Side-chain edits in a minibinder against a Triatoma infestans salivary secreted protein

The target is a salivary secreted protein from Triatoma infestans.

Target sequence: MDAMFKNIWTINAFFLAMAIHMVNVIHIQTATPYCLQHYTYDLYLGQEPTFNKTHDVFTSKEKFERHVTWKFVKVQGSAKDYKVINDFENHLLAIDKFETNQNEAKVITRAPDADDDSNIWTIDVEPSHAFLINKFSGQYLYAPNNGAHNLAFTRPLAPVNQSLFKWQVIDCSS

Starting minibinder sequence: QKRRPGESEEELARRERRVREVGELGQEIYEQARREAREEIARRPGLLDPQQVEAEYRGKAWDIVVARQRRI

All structures and binding outcomes described here are computational predictions, and none has been measured.

Step 1, Trp62Tyr in the binder's second helix, is predicted to give tighter binding than the starting design. The tryptophan lies against the target's Pro49, Phe58, Ser60, His67, Val68 and His149. Tyrosine keeps most of this packing, trades Val68 for Glu62, and forms hydrogen bonds to Ser60 and His67. The binder's Gln69 also gains a hydrogen bond to the backbone of target Pro49. An aromatic ring tipped with a hydroxyl seems to suit this partly polar site, and the variant becomes the working design.

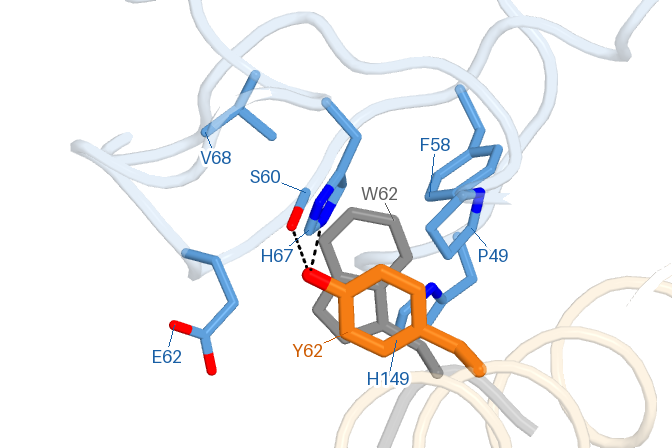
Trp62Tyr, with the old side chain in gray, the new one in orange, and target residues including Pro49, Phe58, Ser60 and His67 in blue. Each close-up shows one of several predicted models, with close polar atoms joined by dashes; only those that persist from model to model count as bonds in the text.

In step 2, the binder bearing Tyr30Ile, in the first helix, is predicted to underperform the working design. Tyrosine spans the target's Glu48, Pro49 and Thr50, whereas isoleucine reaches only Thr50. Other contacts rearrange, and the binder's Tyr62 picks up target Glu48 but loses Glu62 and His67. A short, branched side chain probably covers this loop less well than a ring does.

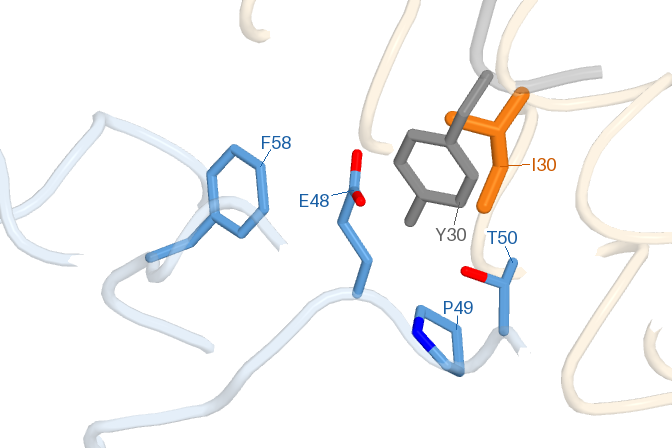
Tyr30Ile beside the target's Glu48, Pro49, Thr50 and Phe58.

As a result of Gln27Ile in step 3, predicted affinity for the target rises. In the working design this first-helix glutamine rests against the target's Asn52. Isoleucine holds that contact and adds Phe51, whose ring is plausibly better matched by a hydrocarbon side chain than by an amide. The edit is carried forward.

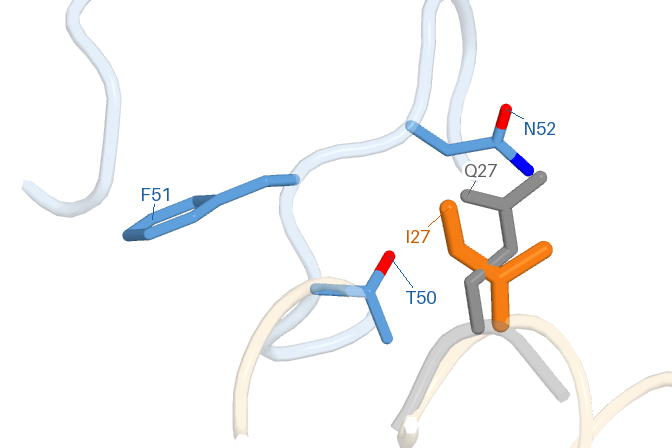
Gln27Ile beside the target's Thr50, Phe51 and Asn52.

Step 4, Gly26Thr, makes the design bind the target worse in the model. The first-helix glycine only grazes the target's Thr50, and threonine makes little more than glancing contact with Pro49 and Thr50. Meanwhile, the backbone hydrogen bond between binder Gly23 and target Phe51 disappears. The added bulk may keep the helix from settling against the loop, and glycine is retained.

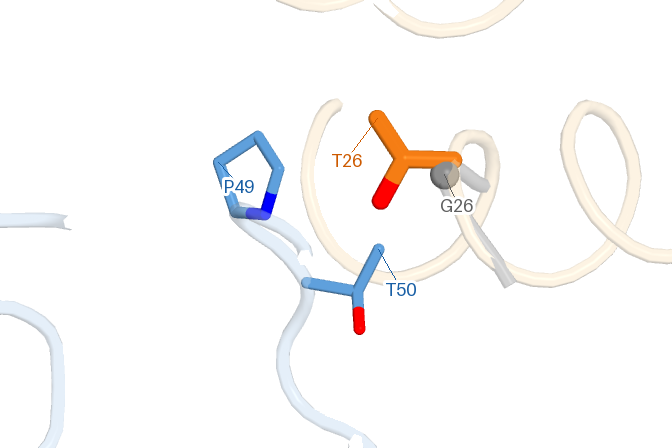
Gly26Thr near the target's Pro49 and Thr50.

Introducing Arg20Met in step 5 gives no appreciable shift in predicted binding. Arginine, on the first helix, just brushes the target's Phe51, while methionine lies against it. The closer contact brings no evident benefit, so the working design is unchanged.

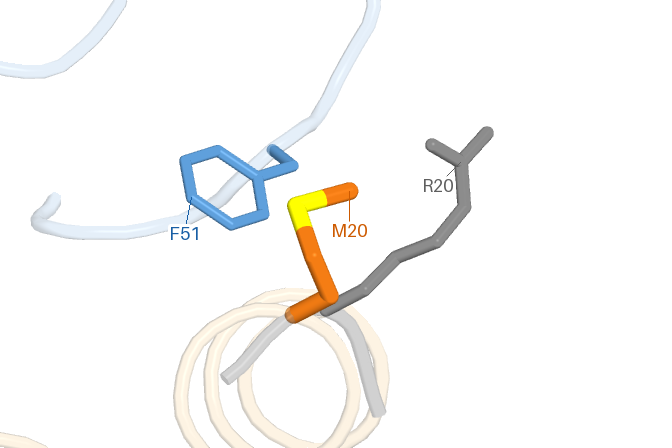
Arg20Met next to the target's Phe51.

Step 6, Ile27Val, is predicted to be about indistinguishable from the working design. Valine keeps the target's Asn52 but no longer reaches Phe51, and binder Ala55 loses contact with target His149. The Phe51 contact alone may therefore not explain the gain in step 3; a branched, nonpolar side chain may be enough. Isoleucine stays.

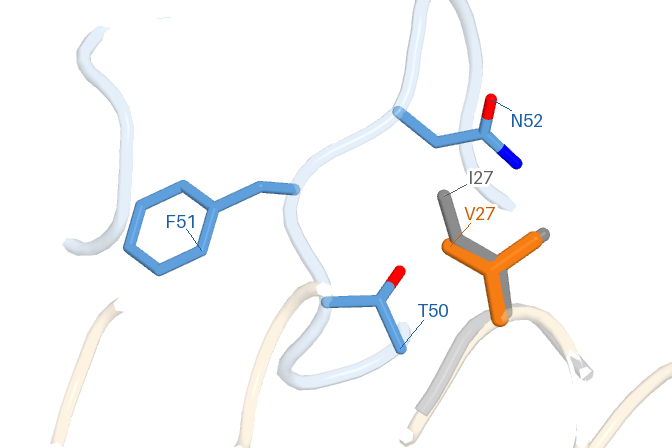
Ile27Val with the target's Thr50, Phe51 and Asn52.

In step 7, the binder carrying Arg58Tyr falls far below the working design in predicted binding. This second-helix arginine lies along the target's Phe58, His149 and Leu151 and donates a hydrogen bond to the His149 backbone. Tyrosine retains only Leu151. Its rigid ring apparently cannot follow the path of the long, flexible arginine, and the edit is dropped.

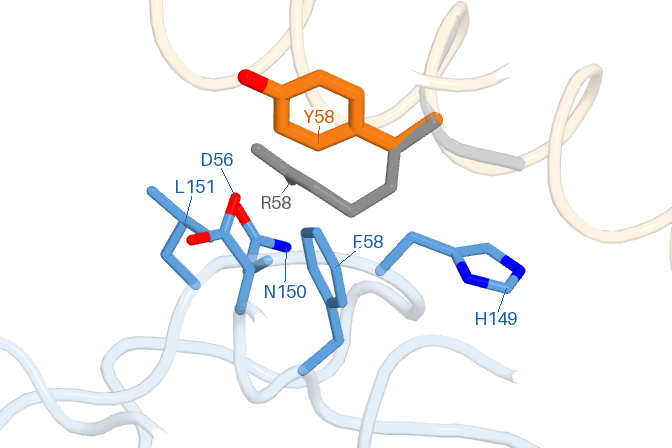
Arg58Tyr among the target's Asp56, Phe58, His149 and Leu151.

With Arg58Ile in step 8, much of the predicted affinity is lost. Isoleucine still touches the target's Phe58, His149 and Leu151, but its side chain cannot form the hydrogen bond to the His149 backbone. This suggests that packing alone is insufficient and that arginine's charged, hydrogen-bonding tip matters.

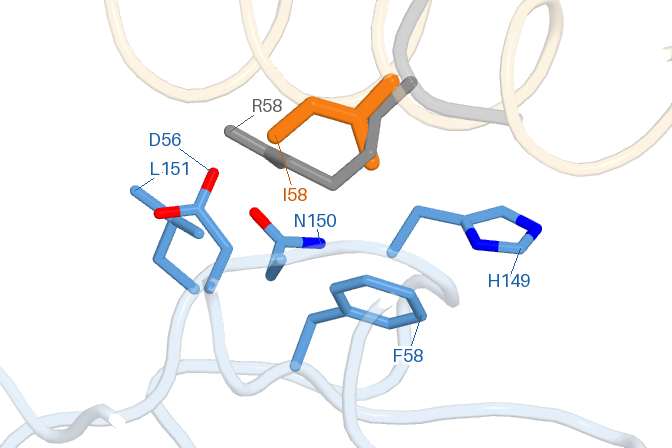
Arg58Ile among the target's Asp56, Phe58, His149 and Leu151.

Step 9, Arg58Glu, makes modelled binding far worse. The variant cannot be placed reliably on the target, so its contacts are unknown. Glutamate cannot replace arginine as a hydrogen-bond donor, and it would bring negative charge near the target's Asp56 and Glu48, either of which could contribute. Arginine remains.

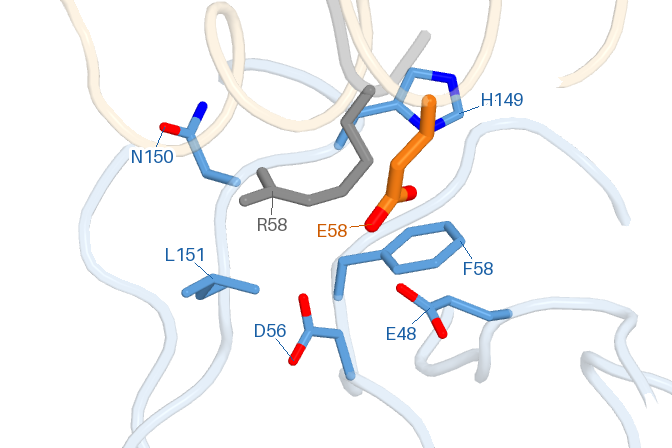
Arg58Glu laid onto the working design's pose, with the target's Glu48, Asp56, Phe58 and His149.

Introducing Arg20Ile in step 10 leaves predicted binding about where it was. Like methionine, isoleucine turns a marginal contact with the target's Phe51 into closer packing. Extra nonpolar contact from this position seems to count for little, and the edit is not kept.

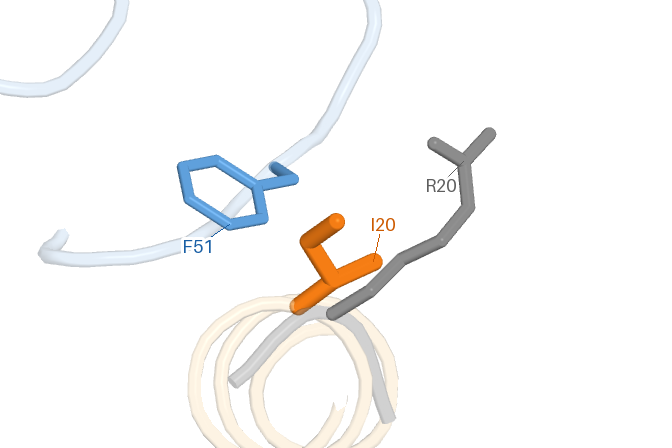
Arg20Ile next to the target's Phe51.

Step 11, Ala55Met in the second helix, is predicted to give far looser binding than the working design. Both side chains touch the target's His149 and Asn150. However, binder Arg58 loses its packing against target His149, and binder Gln69 loses its hold on target Pro49 and Phe88. The binder's Val19 gains contact with target Arg66 and Phe88, while the binder's Arg15 approaches the like-charged Arg66. Such scattered changes suggest that the larger side chain displaces the whole binder, and alanine is retained.

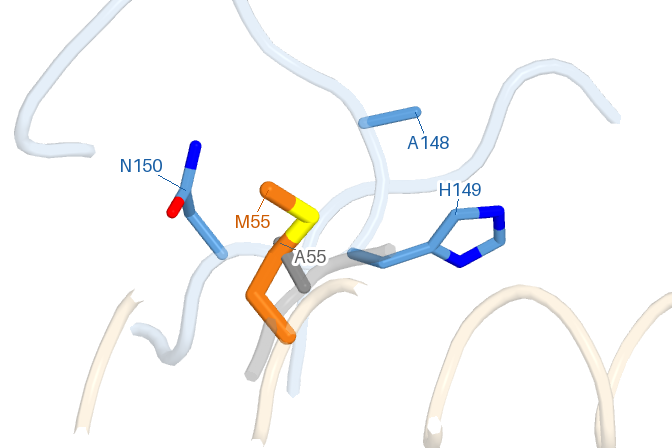
Ala55Met beside the target's Ala148, His149 and Asn150.

In step 12, the binder bearing Tyr62Arg is expected to underperform the working design by a wide margin. Arginine forms a salt bridge with the target's Glu62 and keeps both the Phe58 contact and a hydrogen bond to His67. It gives up tyrosine's packing against Pro49, His67 and His149. The new charge pair apparently cannot compensate for the missing ring, so tyrosine stays.

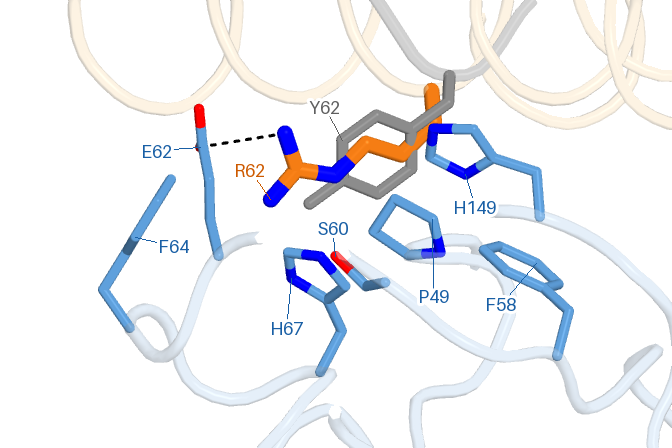
Tyr62Arg among the target's Pro49, Phe58, Glu62, His67 and His149.

As a result of Tyr30Phe in step 13, the design gains predicted affinity. Phenylalanine covers the target's Glu48, Pro49 and Thr50 just as tyrosine does, so these contacts do not explain the difference. One possibility is that the hydroxyl loses access to water without finding a good partner. Phe30 joins the working design.

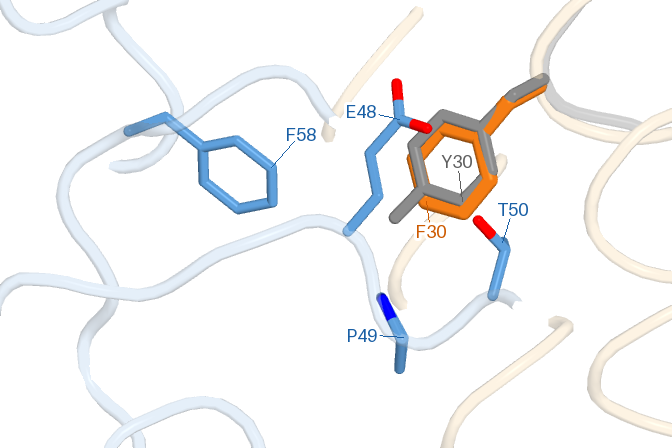
Tyr30Phe beside the target's Glu48, Pro49, Thr50 and Phe58.

Step 14, Gly59His in the second helix, weakens computed binding. Histidine rests against the target's His149, which glycine scarcely reaches. The neighboring binder residue Arg58, however, loses the salt bridge that it makes with target Asp56 in the current working design. The ring may crowd that arginine, and the edit is set aside.

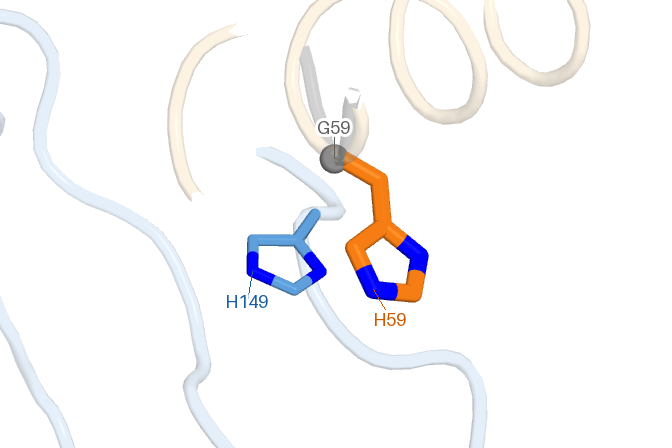
Gly59His next to the target's His149.

Introducing Gln69Leu in step 15 brings an improvement in predicted binding. Near the end of the second helix, glutamine touches the target's Phe88 and hydrogen-bonds to the Pro49 backbone. Leucine gives up that bond and packs against both residues, probably a better match for their nonpolar rings. Binder Glu16 also gains a salt bridge with target Arg66, and binder Val19 meets target Phe88. The edit is carried forward.

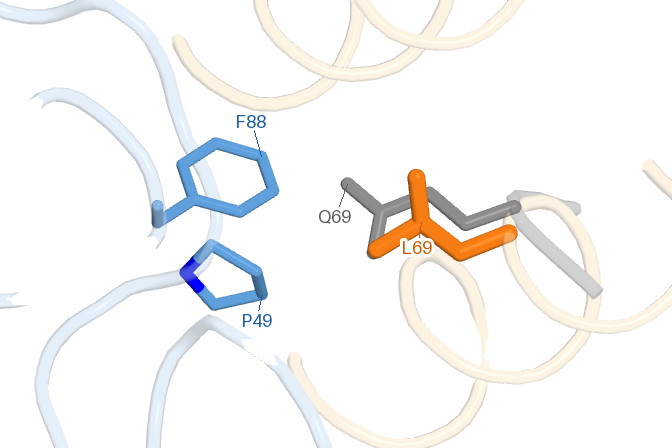
Gln69Leu with the target's Pro49 and Phe88.

Step 16, Arg58Met, is predicted to give looser binding than the working design. Arginine pairs with the target's Asp56, lies against Phe58 and Leu151, and hydrogen-bonds to the His149 backbone. Methionine only skims Asp56 and His149. Length and flexibility without the charged tip appear to be inadequate, and arginine is kept.

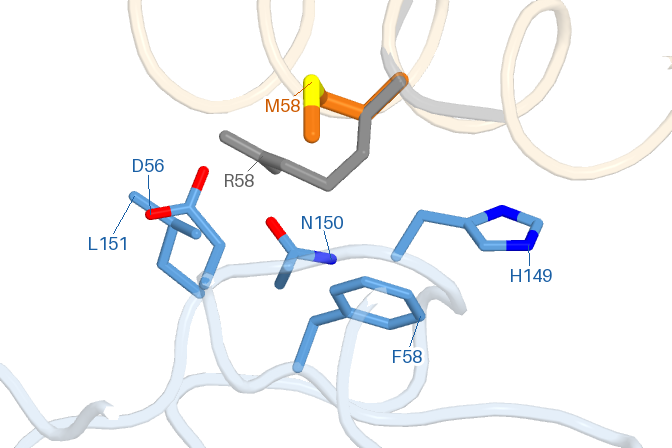
Arg58Met among the target's Asp56, Phe58, His149 and Leu151.

The best design overall carries Trp62Tyr, Gln27Ile, Tyr30Phe and Gln69Leu. Its interface is modelled with confidence, and it is predicted to bind far better than the starting design.

Final minibinder sequence: QKRRPGESEEELARRERRVREVGELGIEIFEQARREAREEIARRPGLLDPQQVEAEYRGKAYDIVVARLRRI

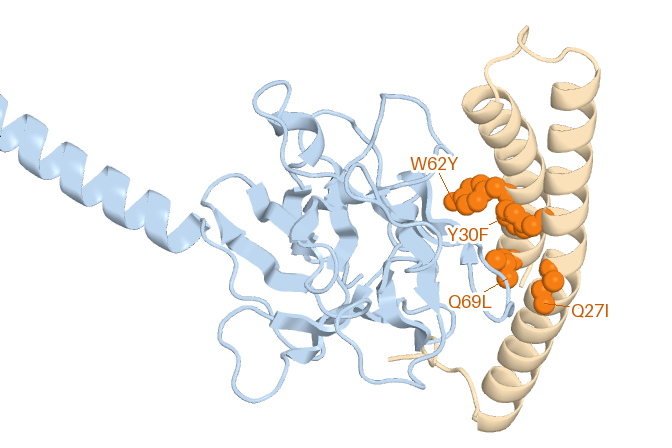
The final complex, with the target in pale blue, the binder in pale orange and the side chains that differ from the start as orange spheres.

The predictions favor a binder anchored by Arg58 and Tyr62 on its second helix. Arginine combines packing with a salt bridge to target Asp56 and a hydrogen bond to the His149 backbone, and it outranks every replacement tried. Tyrosine sets a ring against the target's Pro49, Phe58 and His149 while hydrogen-bonding to Ser60 and His67. Along the target loop from Glu48 to Asn52, nonpolar binder side chains are preferred: phenylalanine at 30, isoleucine or valine at 27, and leucine at 69, which also reaches target Phe88.

Salt bridges complete the modelled interface, although no edit tests these directly: binder Arg34 with target Glu48 and Asp56, binder Arg70 with target Glu62 and Glu65, and binder Glu16 with target Arg66. Binder position 20 accepts arginine, methionine or isoleucine about equally. The predictions argue against replacing the binder's Arg58, removing the aromatic ring at 30 or 62, or enlarging Gly26, Ala55 or Gly59, where each bulkier residue tried costs interactions elsewhere in the interface.